Nanobody edits against a Bradyrhizobium ferredoxin

A loop glutamate stood out at this site on a ferredoxin from an unclassified Bradyrhizobium, placing a negative charge beside strands bearing isoleucine, threonine and tyrosine side chains. All structures and binding changes described here came from computation, not from experiment.

Target: MTKIIYVDPRNATQTVDLADGTSLMQGALASGVDGIVAECGGNAMCATCHVYIEPERMADLPLMSEEESALLEGVAASRKSNSRLSCQVKVHVGLEGMTIYVAPAQ

Starting nanobody: QVQLVESGGGLVRPGGSLRLSCAASGSTSGIGIMGWYRQAPGKQRELVARIVSEDDPIYADSVKGRFTISRDNAKNAVYLQMNSLKPEDTAVYYCNALSLNDPFESYWGQGTQVTVSS

Structure prediction before any mutation:
Amino acid sequence: MTKIIYVDPRNATQTVDLADGTSLMQGALASGVDGIVAECGGNAMCATCHVYIEPERMADLPLMSEEESALLEGVAASRKSNSRLSCQVKVHVGLEGMTIYVAPAQ
Amino acid sequence: QVQLVESGGGLVRPGGSLRLSCAASGSTSGIGIMGWYRQAPGKQRELVARIVSEDDPIYADSVKGRFTISRDNAKNAVYLQMNSLKPEDTAVYYCNALSLNDPFESYWGQGTQVTVSS
């Protein structure tokens, strides 16, 4: 289990224990975190699971694919240097305590 | 703008204890997440402990049961009680604070050296 802190668009925080291999999107949906739409139902990559990763921990994440990068150009909120699609990030012990900000629009 | 100032580092023998303190000043109303990272020479900086509000502490596995994080929201301060210290705990310890309002706002203290050596 890895603890993740979600911050929703209204600045509410929720700390959630996630099984290793669970995506950040799956964790948010299963825990009722507001703001993730996941139009594809969580089973395919889409631009409606945009989050910002806390600064300075981007290197803890798997490399972004070209497909993810292309989808990030179409997200509703501004793409930033710490943007990821939450469906593309699977938790593991190295992500313990990481803070994930749900983007303000999807 | 938020400034974080650490104190309480030092030299201690294995099995000893230290208490780190971090005081936040400035525009602190948006700060909702505070914690401690550490960096040993030649290693990547790693999370030690983090706390949201005065509850829900998070610890790295390597420090669970030995370290306790606490937070005093009235004083805008966070503390790390370090017990049963080991040589492997030797590092510069940094206070960190994250904004709830802006995902780009991350604040760091100057660091305080902790050395555990016989």

Numbering is sequential along each chain, not an antibody scheme, and all edits are to the binder. Initially, that glutamate, target E54, formed a salt bridge with binder R50 and a hydrogen bond with framework Y37. CDR1 and CDR2 covered the area around target I5, while CDR3 reached from target N11 to K80. This design was the first running best.

I31T/S99D/D102N/P103E was predicted to bind far more weakly. No reliable pose emerged. Binder P103, in CDR3, had rested against target Y52 and Y101, an aromatic surface that may suit glutamate poorly, but no edit could be blamed individually.

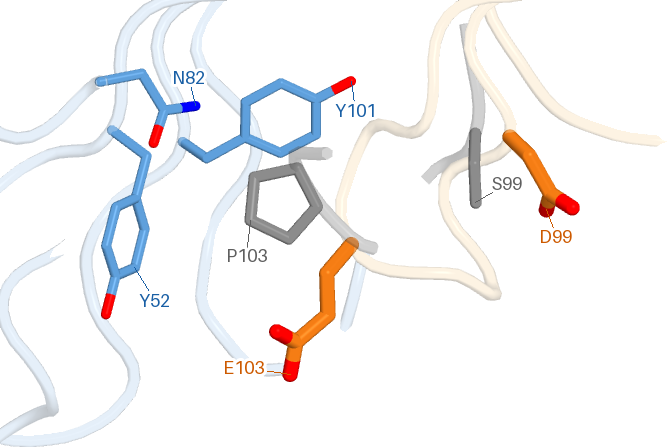
P103E and S99D overlaid on the earlier pose near target Y52, N82 and Y101, with old side chains gray, new ones orange and target residues blue. In every panel, a dashed line is a polar contact in that particular model; the description keeps to bonds found in a majority of the models.

V52F/I58W/S99L/P103E was predicted to be strongly deleterious, and its placement was uncertain. In CDR2, V52 had touched target I5 and T13, and I58 had nestled among target K3, I5, T15, E96 and G97. Large rings might have crowded that area.

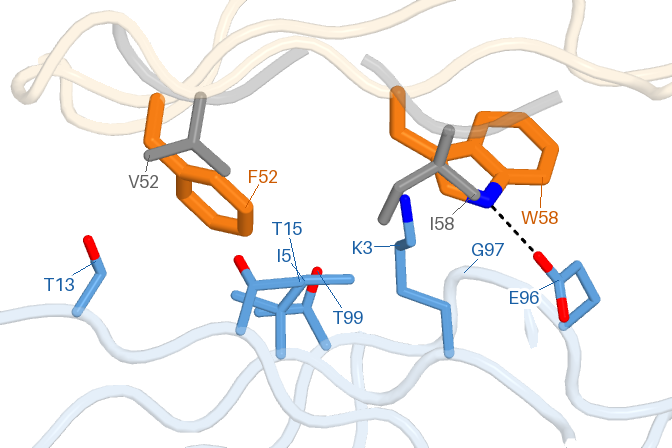
I58W and V52F with target K3, I5, T13, T15, E96 and G97.

R50E/L98S/S99K/D102F was predicted to diminish binding sharply. The complex could not be modelled with confidence. Besides pairing with target E54, CDR2 residue R50 had hydrogen-bonded to target T99 and the G97 backbone. Glutamate would put like charges together, one plausible cause among these edits.

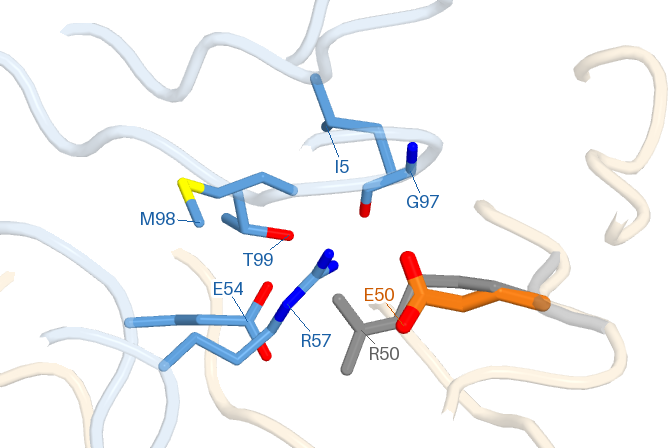
R50E overlaid on the earlier pose near target I5, E54, R57, G97 and T99.

For R50D/V52L/Y59K/F104E, much weaker binding was predicted, with no dependable pose. Again an acid replaced the arginine facing target E54, while CDR3 gave up the ring that had lain against target K80 and N82. Their effects could not be separated.

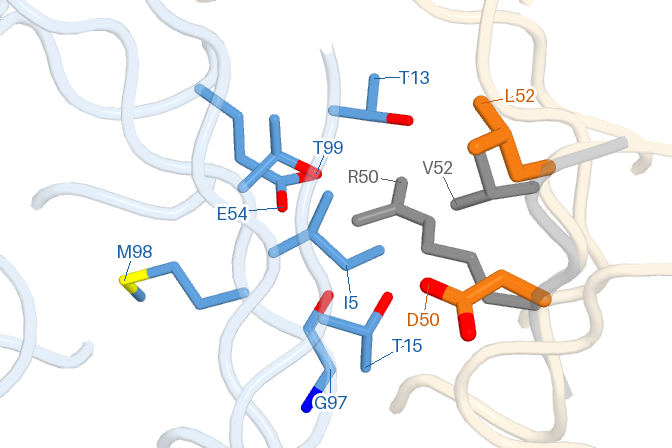
R50D and V52L overlaid on the earlier pose near target I5, T13, E54 and T99.

I33V/Y59Q/S99D/S106N was predicted to be highly deleterious. CDR1 residue I33 had leaned on target I5 and T99, and CDR3 residue S106 had hydrogen-bonded to target E56. Valine offers less nonpolar surface, but without a credible pose the cause remained open.

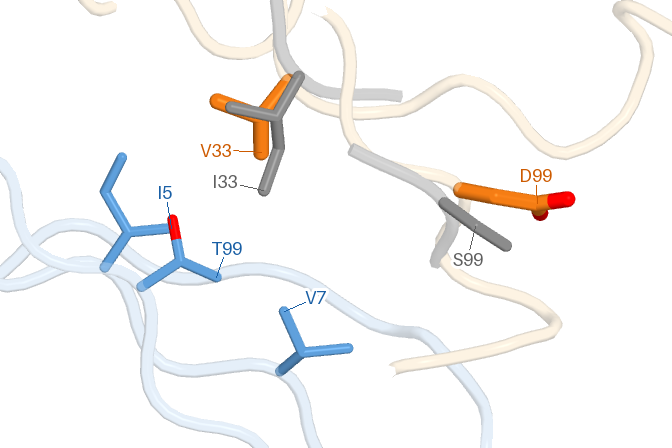
I33V and S99D with target I5, V7 and T99.

S99F alone was predicted to diminish binding greatly. This CDR3 position kept its backbone hydrogen bond to target Y101. Elsewhere, binder D56 gained a hydrogen bond to target T15, and binder N101 lost one to target N11. The bulky ring may have disturbed the loop, though these contacts hardly explained so large a decline.

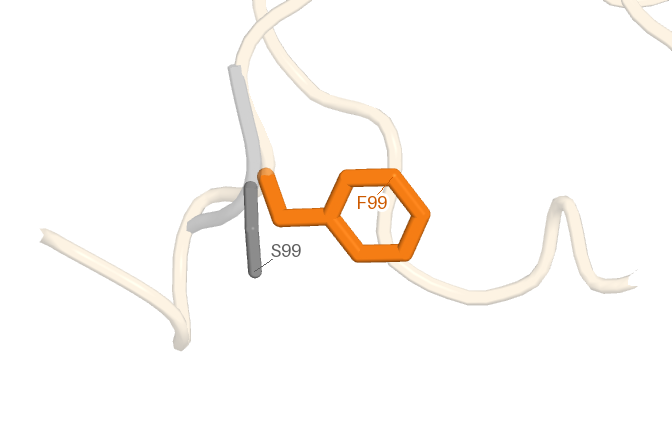
S99F, with no target residue close enough to draw.

R50L was predicted to bind far more weakly and had no convincing pose. Leucine can neither pair with target E54 nor donate side-chain hydrogen bonds to target G97 and T99. This isolated edit suggested that arginine's polar interactions anchored the binder, outweighing any repulsion from nearby target R57.

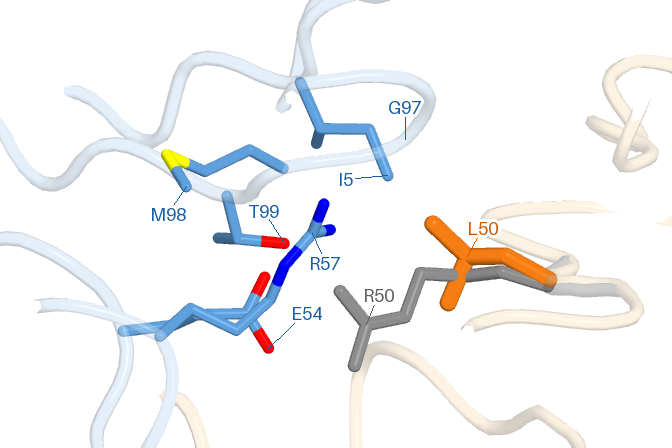
R50L overlaid on the earlier pose near target I5, E54, R57, G97 and T99.

With D56R/Y59T/L98Y/P103I, binding was predicted to diminish steeply, and the pose was unresolved. CDR3 residue L98 had sat against target E54 and T99, where tyrosine might be too large. Replacing binder P103 also removed a ring that restrains the backbone.

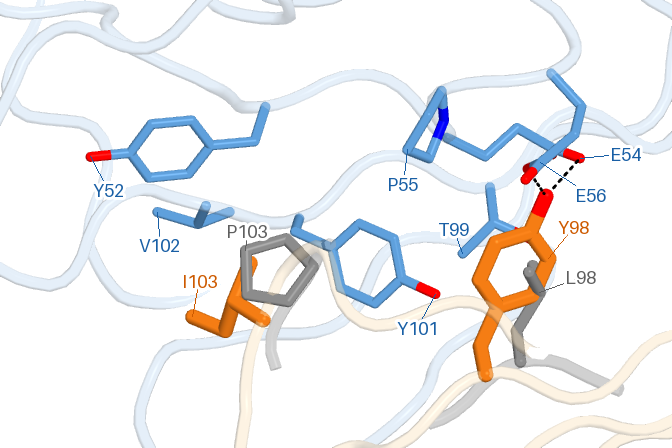
L98Y and P103I with target Y52, E54, P55, E56, T99 and Y101.

F104I was predicted to be deleterious. Phenylalanine had contacted target K80 and N82, whereas isoleucine settled against target Y52, P55 and Y101. Binder P103 lost its contact with target Y52 and its backbone hydrogen bond to target N82, and binder R50 lost its bond to target T99. Isoleucine seemed to displace its neighbor from the aromatic patch.

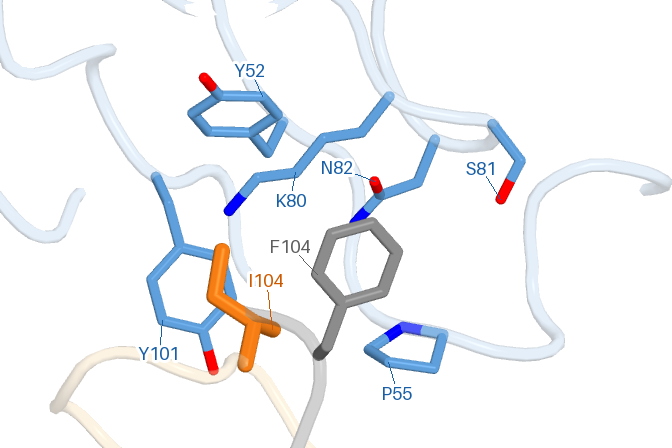
F104I with target Y52, P55, K80, N82 and Y101.

V52I/D56N/S99R/D102H was predicted to bind much more weakly. The CDR2 edits, near target I5, T13 and T15, were conservative, while those in CDR3 added bulk and shifted the charge toward positive. No trustworthy pose showed which mattered.

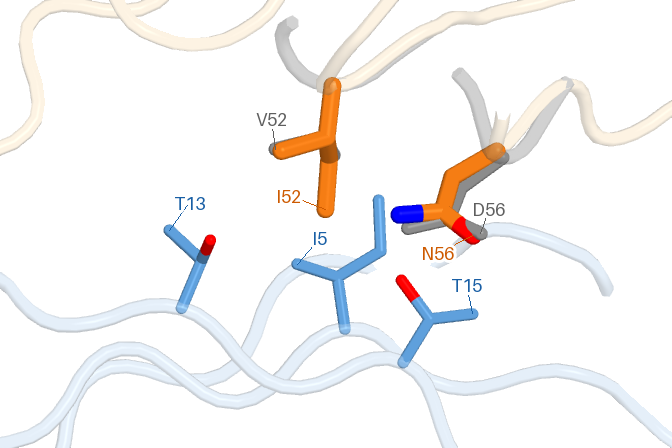
V52I and D56N overlaid on the earlier pose near target I5, T13 and T15.

Y59F/L98R/S99D/P103L was predicted to be severely deleterious. Binder R98 formed salt bridges with target E54 and E56, and binder L103 preserved the proline's contacts. However, binder position 99 lost its backbone hydrogen bond to target Y101, and binder R50 left target I5. New salt bridges did not ensure a better prediction.

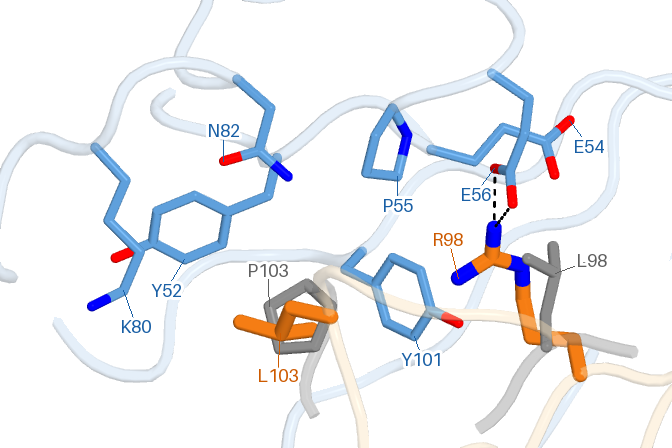
P103L and L98R with target Y52, E54, E56, N82 and Y101.

G30S/S99G/N101D/E105P was predicted to diminish binding heavily, leaving the pose in doubt. Binder G30 and E105 had made no persistent target contact, while binder N101 had hydrogen-bonded to target N11. Introducing glycine and proline may have reshaped CDR3.

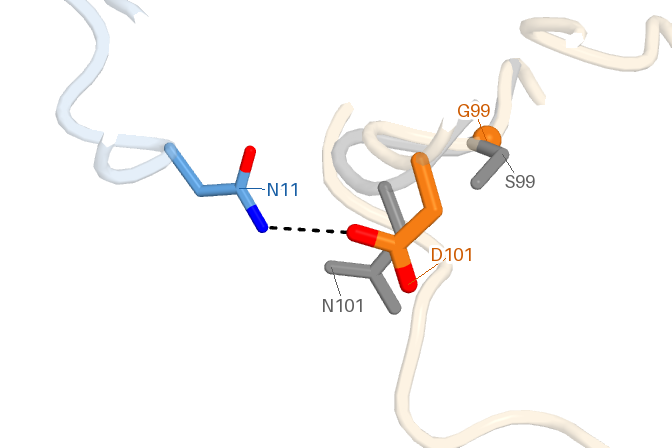
S99G and N101D with target N11.

S99D alone was predicted to boost binding, and it became the running best. The backbone hydrogen bond to target Y101 persisted, and binder D56 gained one to target T15. That bond had also appeared with S99F, so the contacts did not explain the improvement. Earlier variants containing S99D had evidently suffered from their other edits or the combination.

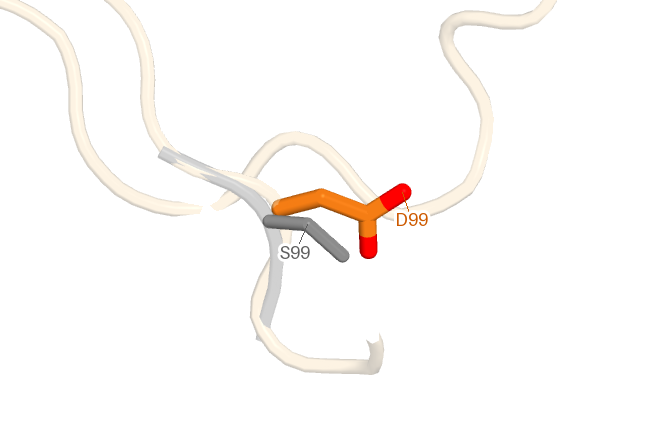
S99D, with no target residue close enough to draw.

D56E, made on that design, was predicted to be roughly neutral and was not kept. The longer CDR2 side chain lost the hydrogen bond to target T15, but neighboring binder D55 formed one instead, perhaps compensating.

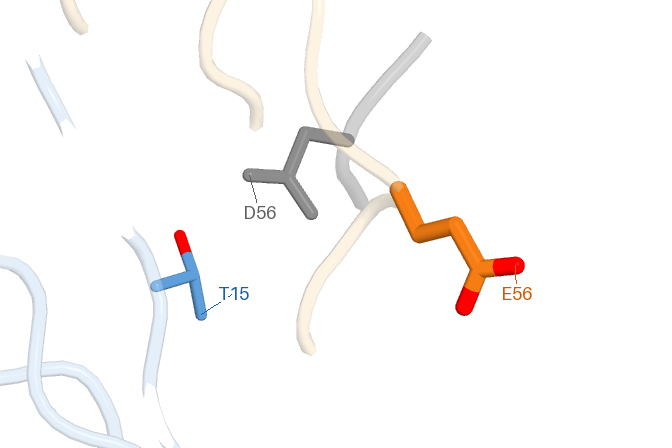
D56E with target T15.

For D102R, the prediction was weaker binding. Aspartate had only grazed target Y101, and arginine made no lasting contact, yet binder D99 lost its backbone hydrogen bond to that tyrosine. The change in charge or size may have acted through the shape of CDR3.

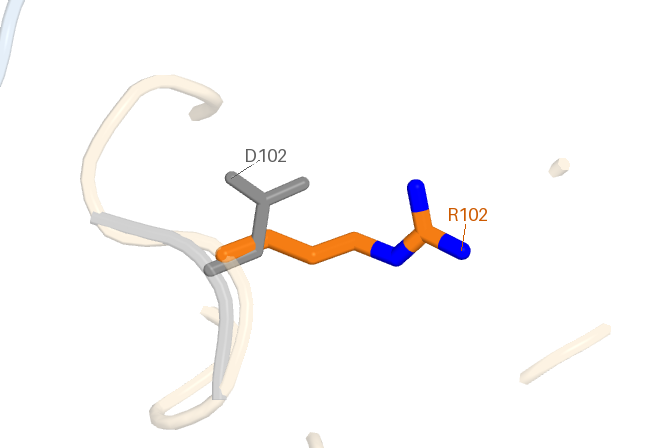
D102R, with no target residue close enough to draw.

G30S/V52I/P57I/N101E was predicted to bind more tightly and became the running best. Binder I52 retained contact with target I5 and T13, possibly filling the space better with its extra carbon. Binder positions 30 and 57 still had no stable target contact. Binder E101 only brushed target N11, losing the hydrogen bond, and binder L100 also drew away from it. No single edit could be credited.

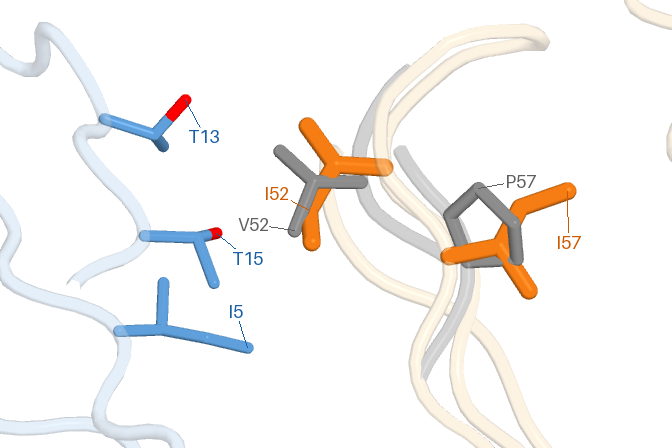
V52I and P57I with target I5, T13 and T15.

I58V/D99E/P103S/S106N was predicted to be very deleterious against the new running best, and no firm pose was found. It trimmed the isoleucine beside target I5, removed the proline against target Y52 and Y101, and altered the serine touching target P55. Lost packing was a plausible but unisolated cause.

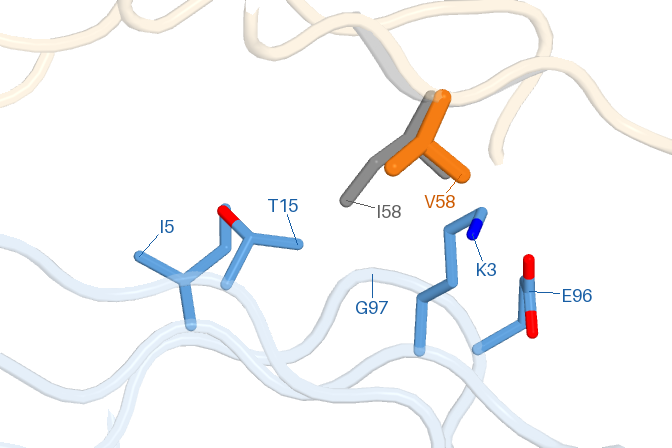
I58V overlaid on the earlier pose near target K3, I5, T15, E96 and G97.

F104E was predicted to leave binding about unchanged and was not carried forward. Glutamate gave up the ring's contacts with target Y52 and N82 but stayed against target K80, forming a salt bridge. Binder P103 also reached that lysine, and binder L100 regained target N11. Charge pairing apparently offset the lost packing.

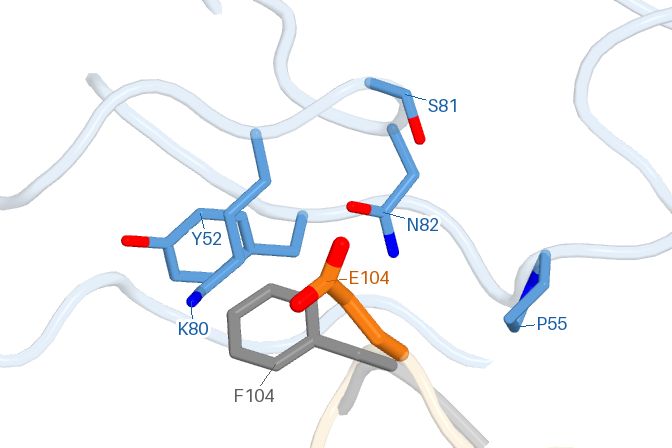
F104E with target Y52, P55, K80 and N82.

The overall best design carried G30S/V52I/P57I/S99D/N101E. It was predicted to bind more tightly than the start, with moderate confidence in its modelled interface.

Final nanobody: QVQLVESGGGLVRPGGSLRLSCAASGSTSSIGIMGWYRQAPGKQRELVARIISEDDIIYADSVKGRFTISRDNAKNAVYLQMNSLKPEDTAVYYCNALDLEDPFESYWGQGTQVTVSS

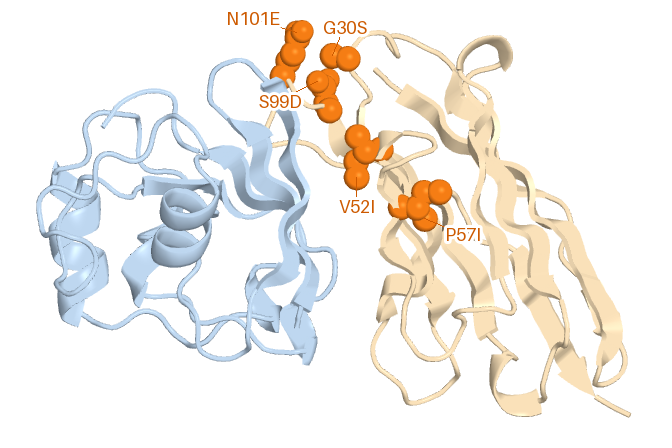
The final complex, with the target pale blue, the binder pale orange and side chains that differ from the start shown as orange spheres.

The predictions favored arginine at binder position 50, facing target E54 and the G97 backbone. Around target I5, V7, T13 and T99, they favored aliphatic side chains: binder I33, I52, I58, L98 and L100, though none was tested alone. Binder P103 covered target Y52 and Y101, and framework R45 and W108 engaged target E56. In CDR3, aspartate was preferred at binder position 99, with its backbone bonded to target Y101, and over arginine at 102. Binder position 104 accepted phenylalanine or glutamate, both of which reached target K80.

The predictions argued against replacing binder R50, and against phenylalanine at 99, arginine at 102 and isoleucine at 104. They also mostly disfavored changing several interface residues at once.